The binder covers a surface of the mitochondrial 10 kDa heat shock protein made up of several strands, short helical turns and a long loop. Every structure and binding outcome here comes from a computed prediction, and none has been measured in the laboratory.

The target's sequence is: MATKLKSAKSIVPLLDRILVQRIKADTKTASGIFLPEKSVEKLSEGRVISVGKGGYNKEGKLAQPSVAVGDRVLLPAYGGSNIKVGEEEYSLYRDHELLAIIKE

The starting design, a 71-residue minibinder, is: GMTIEVRNLSDRQFAQLMVYLLRRAARNGPISLRSFERRLRRMGIRPSPRQRRIVRREFERFRREVARRNS

The predicted pose of the binder on its target:
Amino acid sequence: MATKLKSAKSIVPLLDRILVQRIKADTKTASGIFLPEKSVEKLSEGRVISVGKGGYNKEGKLAQPSVAVGDRVLLPAYGGSNIKVGEEEYSLYRDHELLAIIKE
Amino acid sequence: GMTIEVRNLSDRQFAQLMVYLLRRAARNGPISLRSFERRLRRMGIRPSPRQRRIVRREFERFRREVARRNS
């Protein structure tokens, strides 16, 4: 049997869920200074792969997700549900669990 | 420049954000607490008094760890 999923893009997050792929962070600066790796809580950056349609507010109306496909986001140190597609790993988060959107 | 869109964060989440921003800020060399606080304001981050204590705490932890790893 082949795997159930051939591509992460075949995953359609429900409601306010967001599919994210983690981005590996550098441990050394361009100046050669080593940055701390054992900080109390390690954050990861991620790239939004797909987004759900949003969640319903207490008034029953659909609230759009706060992120869009392609956004860079900050992920919490804990949480999320891991999904493996082939040898690649992704994480599924609720919209409110994402800490921030990074815009440059 | 870089801006960051955040929502109400717990103290733990805010501390995580500070560590992340410190790592980015230090990529071009050492940074002082005052300079880091200025950077936060430019990014749109206005810490409450409680959050300012977290900023200072995380800055000092970061500075010590950088010194330790590069001694």

At the outset, the binder's first strand pairs with target Ile101 and Lys103, its first helix crosses target Leu43, Leu74 and Leu99, and its third helix meets the loop around target Pro36. Each candidate is built on the current lead, the best design so far. Mutations always refer to the binder.

## Candidate 1

Does a binder with Tyr20 to Arg, Arg27 to Phe and Arg69 to Glu outperform the starting design? No, its predicted binding is far worse. In the first helix, Tyr20 lies against target Leu43, Leu74 and Ile102 and hydrogen-bonds to Glu45, whereas both arginines only graze the long loop. Losing the ring is a plausible cause, but the mutant has no reliable placement to inspect. The starting design remains the current lead.

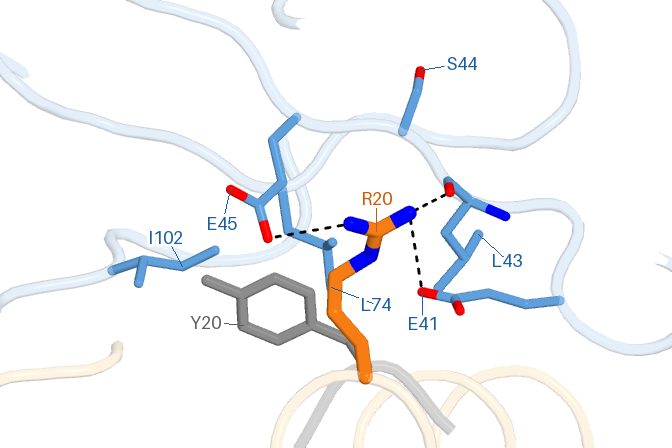
Tyr20 to Arg near target Leu43, Glu45, Leu74 and Ile102, with the old side chain gray, the new one orange and target residues blue. Throughout, dashed lines are the polar contacts of just the one model drawn; the text goes by what most predictions agree on, which may be fewer bonds.

## Candidate 2

Should Glu5 to Ile, Arg23 to Val and Arg24 to Leu be considered a downgrade? No, they are a predicted upgrade, and all are kept. Ile5 gives up a salt bridge to target Lys103 but preserves the strand pairing, which suits a β-branched residue. Val23 trades backbone hydrogen bonds for contact with target Val40. Leu24 has no lasting partner, shedding both Arg24's salt bridges and its unfavorable closeness to target Arg72. Those bridges appear dispensable, though no single mutation can claim the gain.

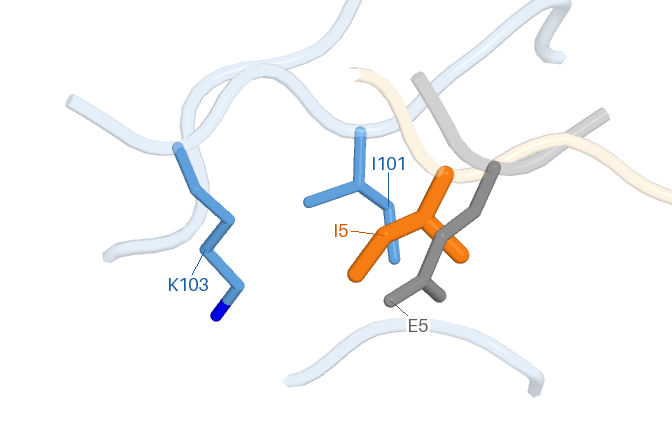
Glu5 to Ile beside target Ile101 and Lys103.

## Candidate 3

How does a variant with Val6 to Leu, Gln13 to Met and Asn70 to Ile rank against the current lead? It falls below in predicted binding and is dropped. Val6 only brushes the target, but Gln13 and Asn70 hydrogen-bond to the backbone of target His96 and Phe34, respectively. Nonpolar side chains cannot stand in for those amides, which may explain the loss, although the new complex is too uncertain to tell.

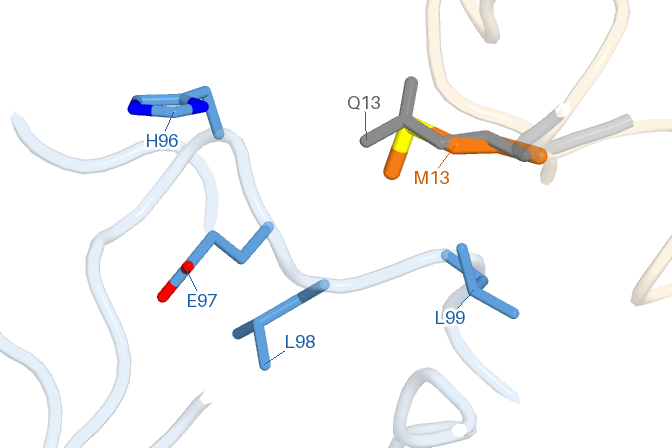
Gln13 to Met beside target His96 and Leu99.

## Candidate 4

Would you expect Met2 to Asp and Leu9 to Ile to loosen the binder's hold? The modelled hold does loosen, so neither stays. Asp2 still touches target Ile102 and adds a salt bridge to Arg72. However, Ile9 scarcely reaches target Leu99, where Leu9 sat snugly, and binder Ile4 loses contact with Ile102. The new charge pair probably fails to repay the lost hydrophobic packing.

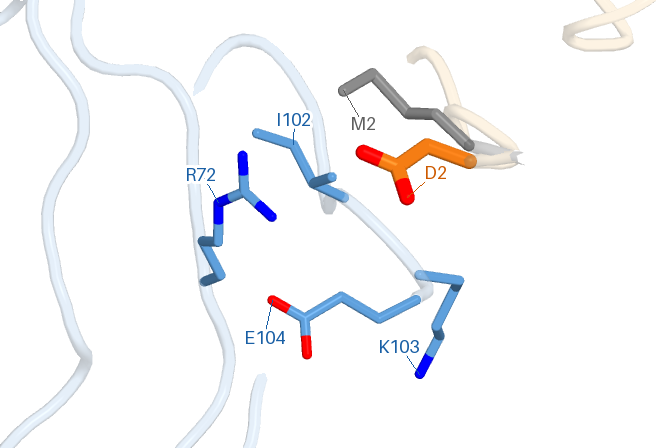
Met2 to Asp near target Arg72 and Ile102.

## Candidate 5

What does Met2 to Leu alone do to the complex? It weakens it in the prediction, and Met2 stays. Near the binder's N-terminus, leucine keeps methionine's contact with target Ile102 and also reaches Glu104. These contacts do not explain the decline.

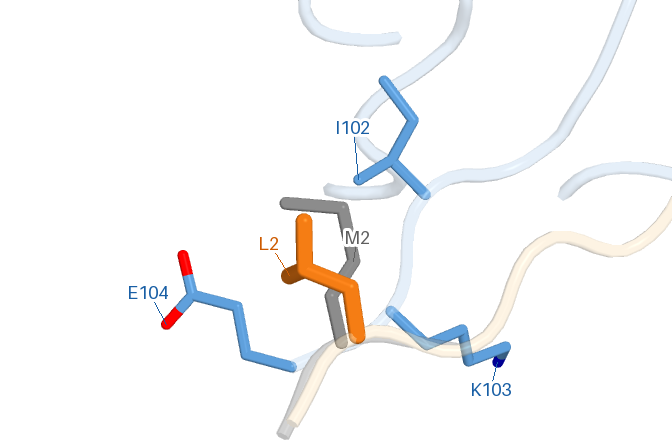
Met2 to Leu beside target Ile102 and Glu104.

## Candidate 6

Say we make Gln16 to Glu: gain, loss or no real change? It is a predicted gain, and it carries forward. Gln16, in the first helix, only skims the target. Glu16 settles against target Pro76 and Leu99 and hydrogen-bonds to the backbone of Ala77. A carboxylate is a strong acceptor for a backbone NH, which may help seat the side chain. Here the credit belongs to a single mutation.

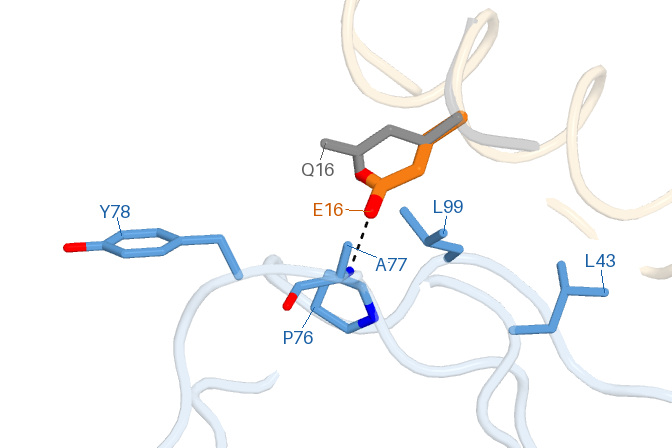
Gln16 to Glu near target Pro76, Ala77 and Leu99.

## Candidate 7

Does combining Glu16 to Asn, Val23 to Ala and Val66 to Ile beat the current lead? No, computed binding is far poorer, and the set is discarded. Asparagine is shorter than Glu16 and uncharged, alanine offers less than Val23 to target Thr27, Val40 and Leu43, and isoleucine adds bulk at Pro36. Any of these could matter, as the model finds no dependable arrangement for the complex.

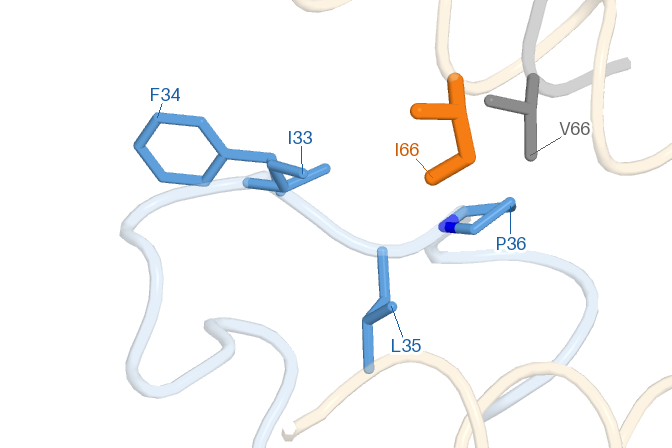
Val66 to Ile by target Ile33, Phe34, Leu35 and Pro36.

## Candidate 8

Are Val6 to Tyr and Ile31 to Phe a step down? No, the prediction makes them a step up, and both join the current lead. Just past the binder's first strand, Tyr6 rests on target Ala100, which valine hardly reached. Loop position 31 has no regular target contact before or after. The ring's greater reach at position 6 is the visible explanation, but Phe31 could act through the binder's own fold.

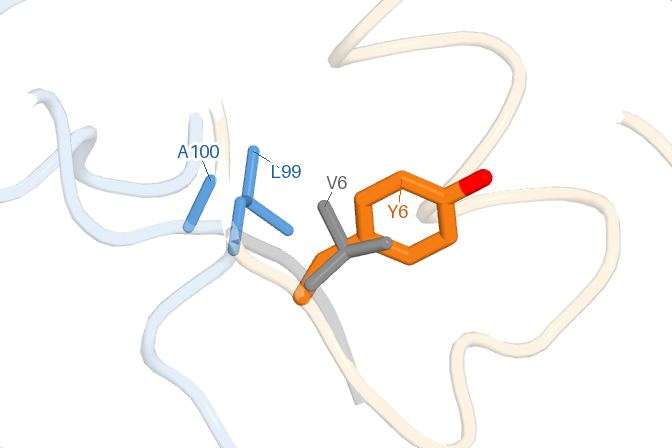
Val6 to Tyr beside target Leu99 and Ala100.

## Candidate 9

Where do Leu17 to Val, Phe59 to His and Arg69 to Val place the binder? They lift it above the current lead in predicted binding, and all are retained. Though smaller, Val17 fits against target Leu74 and Leu99, which leucine only grazed. Val69 takes over arginine's contact with target Phe34, and position 59 stays off the interface. Binder Val23 also picks up target Ser39, so the first helix may be sitting more closely.

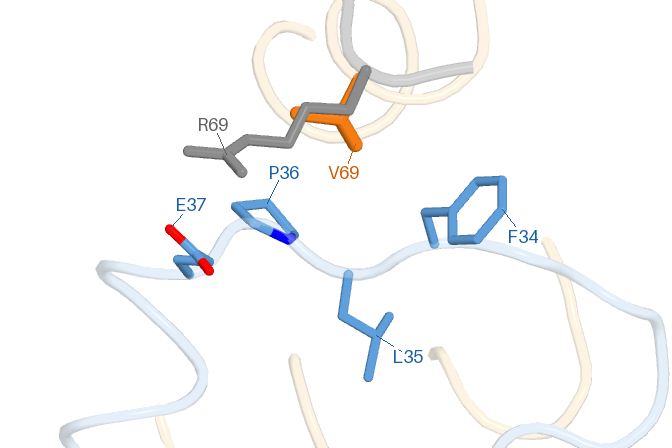
Arg69 to Val near target Phe34 and Pro36.

## Candidate 10

Will Met2 to Leu, Arg63 to Met and Val69 to Ala slacken the binder's grip? No, the predicted grip is about the same, and the current lead stands. Leu2 again touches target Ile102 and Glu104, position 63 has no steady partner, and Ala69 nearly loses Phe34. Since Leu2 alone was unfavorable earlier, its cost may be offset here or may depend on the surrounding sequence.

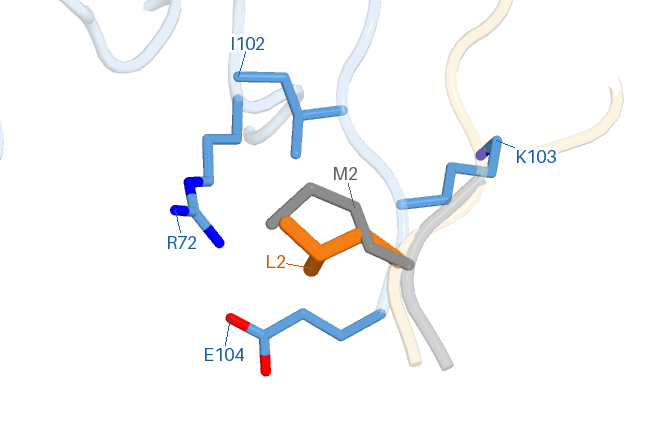
Met2 to Leu near target Arg72, Ile102 and Glu104.

## Candidate 11

How do Tyr20 to Lys, Phe62 to Asn and Val66 to Leu affect the complex? They greatly weaken predicted binding and are left behind. Lys20 finds the backbone of target Lys42 and Leu75 but abandons Leu43, Glu45 and Ile102. In the third helix, Asn62 loses target Pro36 and Leu66 merely brushes it. Binder Arg27 also loses a salt bridge it has formed with target Asp26. Disturbing two packing sites at once probably outweighs the new contacts.

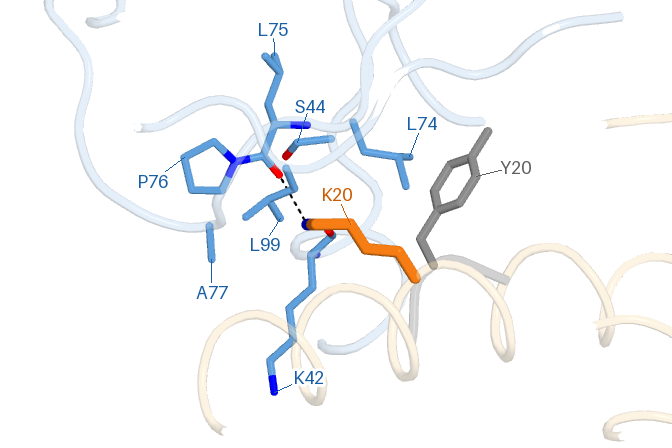
Tyr20 to Lys near target Lys42, Leu74 and Leu75.

## Candidate 12

Suppose we introduce Glu16 to Tyr and Pro30 to Ile: does binding rise, fall or hold? It is predicted to fall, so we keep neither. Glu16 now rests mainly on target Leu99, while Tyr16 also spans Lys42, Pro76 and Ala77. Ile30 loses proline's faint touch on target Ile33. Meanwhile, binder Gln13 and Arg27 lose hydrogen bonds to target His96 and Ala30. The larger ring or the altered loop may shift the helix, so a broader footprint need not help.

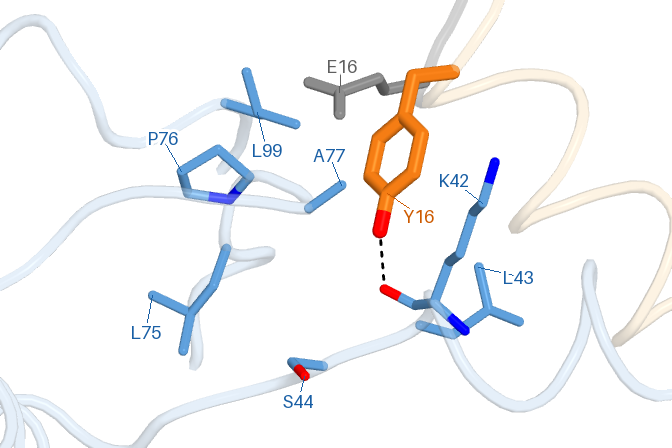
Glu16 to Tyr near target Lys42, Pro76, Ala77 and Leu99.

## Candidate 13

Does the variant with Val19 to Ala and Val66 to Met surpass the current lead? Yes, it does in the prediction, and it takes over. Ala19 gives up contact with target Ser39, while the longer, flexible Met66 reaches Leu35 as well as Pro36. Binder Glu16 regains target Pro76, and Val69 meets Pro36. Better coverage of the loop is a reasonable explanation, though the smaller residue at 19 may contribute.

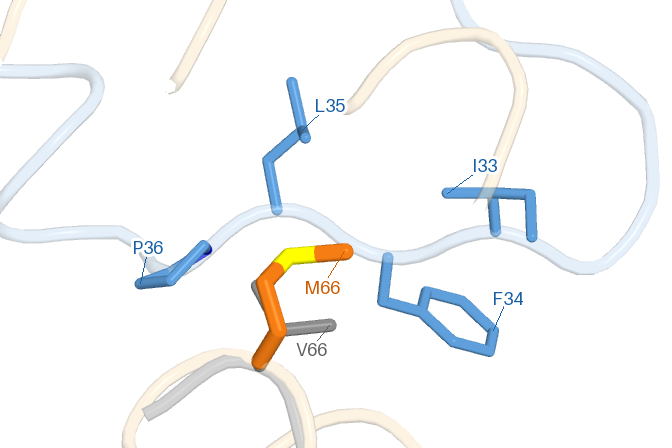
Val66 to Met beside target Leu35 and Pro36.

## Candidate 14

Should we count Val17 to Phe, Tyr20 to Phe and Met66 to Ala as a setback? Yes, a large one in predicted binding, and none is adopted. Phe20 preserves the ring's packing but lacks the hydroxyl that bonds to target Glu45. Phe17 exchanges target Leu99 for Ala100, and Ala66 no longer reaches Leu35. Binder Gln13 loses its hydrogen bond and Glu16 its packing, suggesting that bulk at 17 displaces its neighbors. The missing hydroxyl therefore cannot be blamed alone.

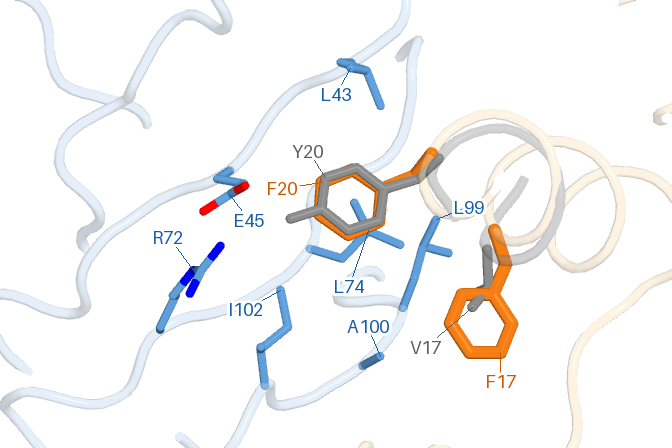
Tyr20 to Phe and Val17 to Phe near target Glu45, Leu74, Leu99 and Ala100.

## Candidate 15

How would you rank a binder carrying Arg27 to Asp, Glu65 to Arg and Val69 to Leu? The prediction puts it far below the current lead, which stands. Arg27 by now runs along target Thr27 to Ala30 and pairs with Asp26. Aspartate is short, shares Asp26's charge and hardly touches the loop. Arg65 forfeits glutamate's contact with target Pro36 and hydrogen bond to Ser39, while Leu69 leaves Phe34 and Pro36. Both helices seem to release the loop.

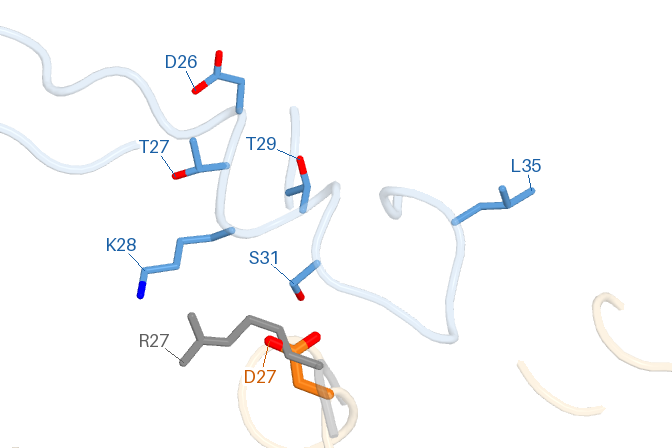
Arg27 to Asp near target Asp26, Thr27, Lys28 and Thr29.

## Candidate 16

Do Val17 to Tyr and Val69 to Tyr loosen the hold? Yes, the predicted hold is far weaker, and both are rejected. Val17 nestles against target Leu74 and Leu99, and Val69 against Phe34 and Pro36. Tyrosine may be too bulky for either site, but without a trustworthy model of this complex, crowding remains an inference.

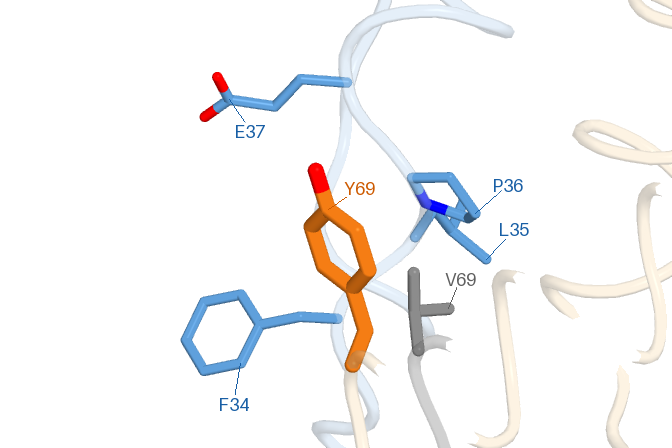
Val69 to Tyr near target Phe34 and Pro36.

## What this target favors

Candidate 13 is the best design overall, with a confidently modelled interface and far better predicted binding than the start.

Its sequence is: GMTIIYRNLSDRQFAEVMAYLLVLAARNGPFSLRSFERRLRRMGIRPSPRQRRIVRREHERFRREMARVNS

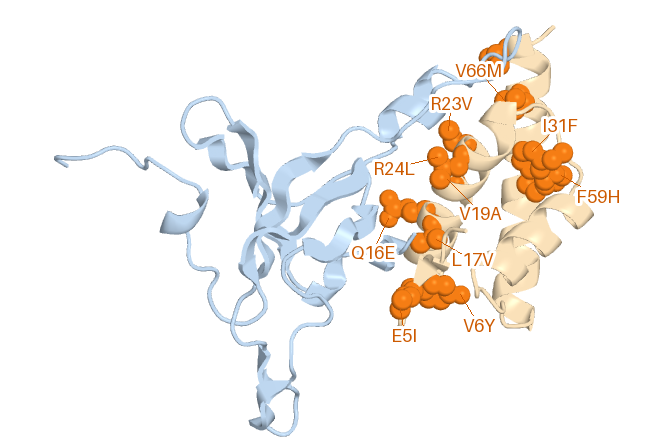
The whole final complex, with the target pale blue, the binder pale orange and side chains that differ from the start as orange spheres.

At the target's C-terminal strand, the predictions favor backbone pairing through binder Thr3 and Ile5, flanked by Met2 and Ile4 on target Ile102, Tyr6 on Ala100 and Leu9 on Leu99.

In the first helix, they favor Tyr20 across target Leu43, Leu74 and Ile102, with its hydroxyl on Glu45, and compact valines at 17 and 23. Polar side chains do well where they find partners: binder Gln13 and Glu16 at the backbone of target His96 and Ala77, and Arg27 at Asp26.

Around target Phe34 to Pro36, they favor nonpolar cover from binder Phe62, Met66 and Val69, with hydrogen bonds from Glu65 and Asn70.

The predictions discourage replacing Tyr20, putting rings at 17, reversing the charges at 27 and 65, and giving up packing for a salt bridge. These cautions come from combined mutations, so each is less firmly established than the predicted benefit of Glu16.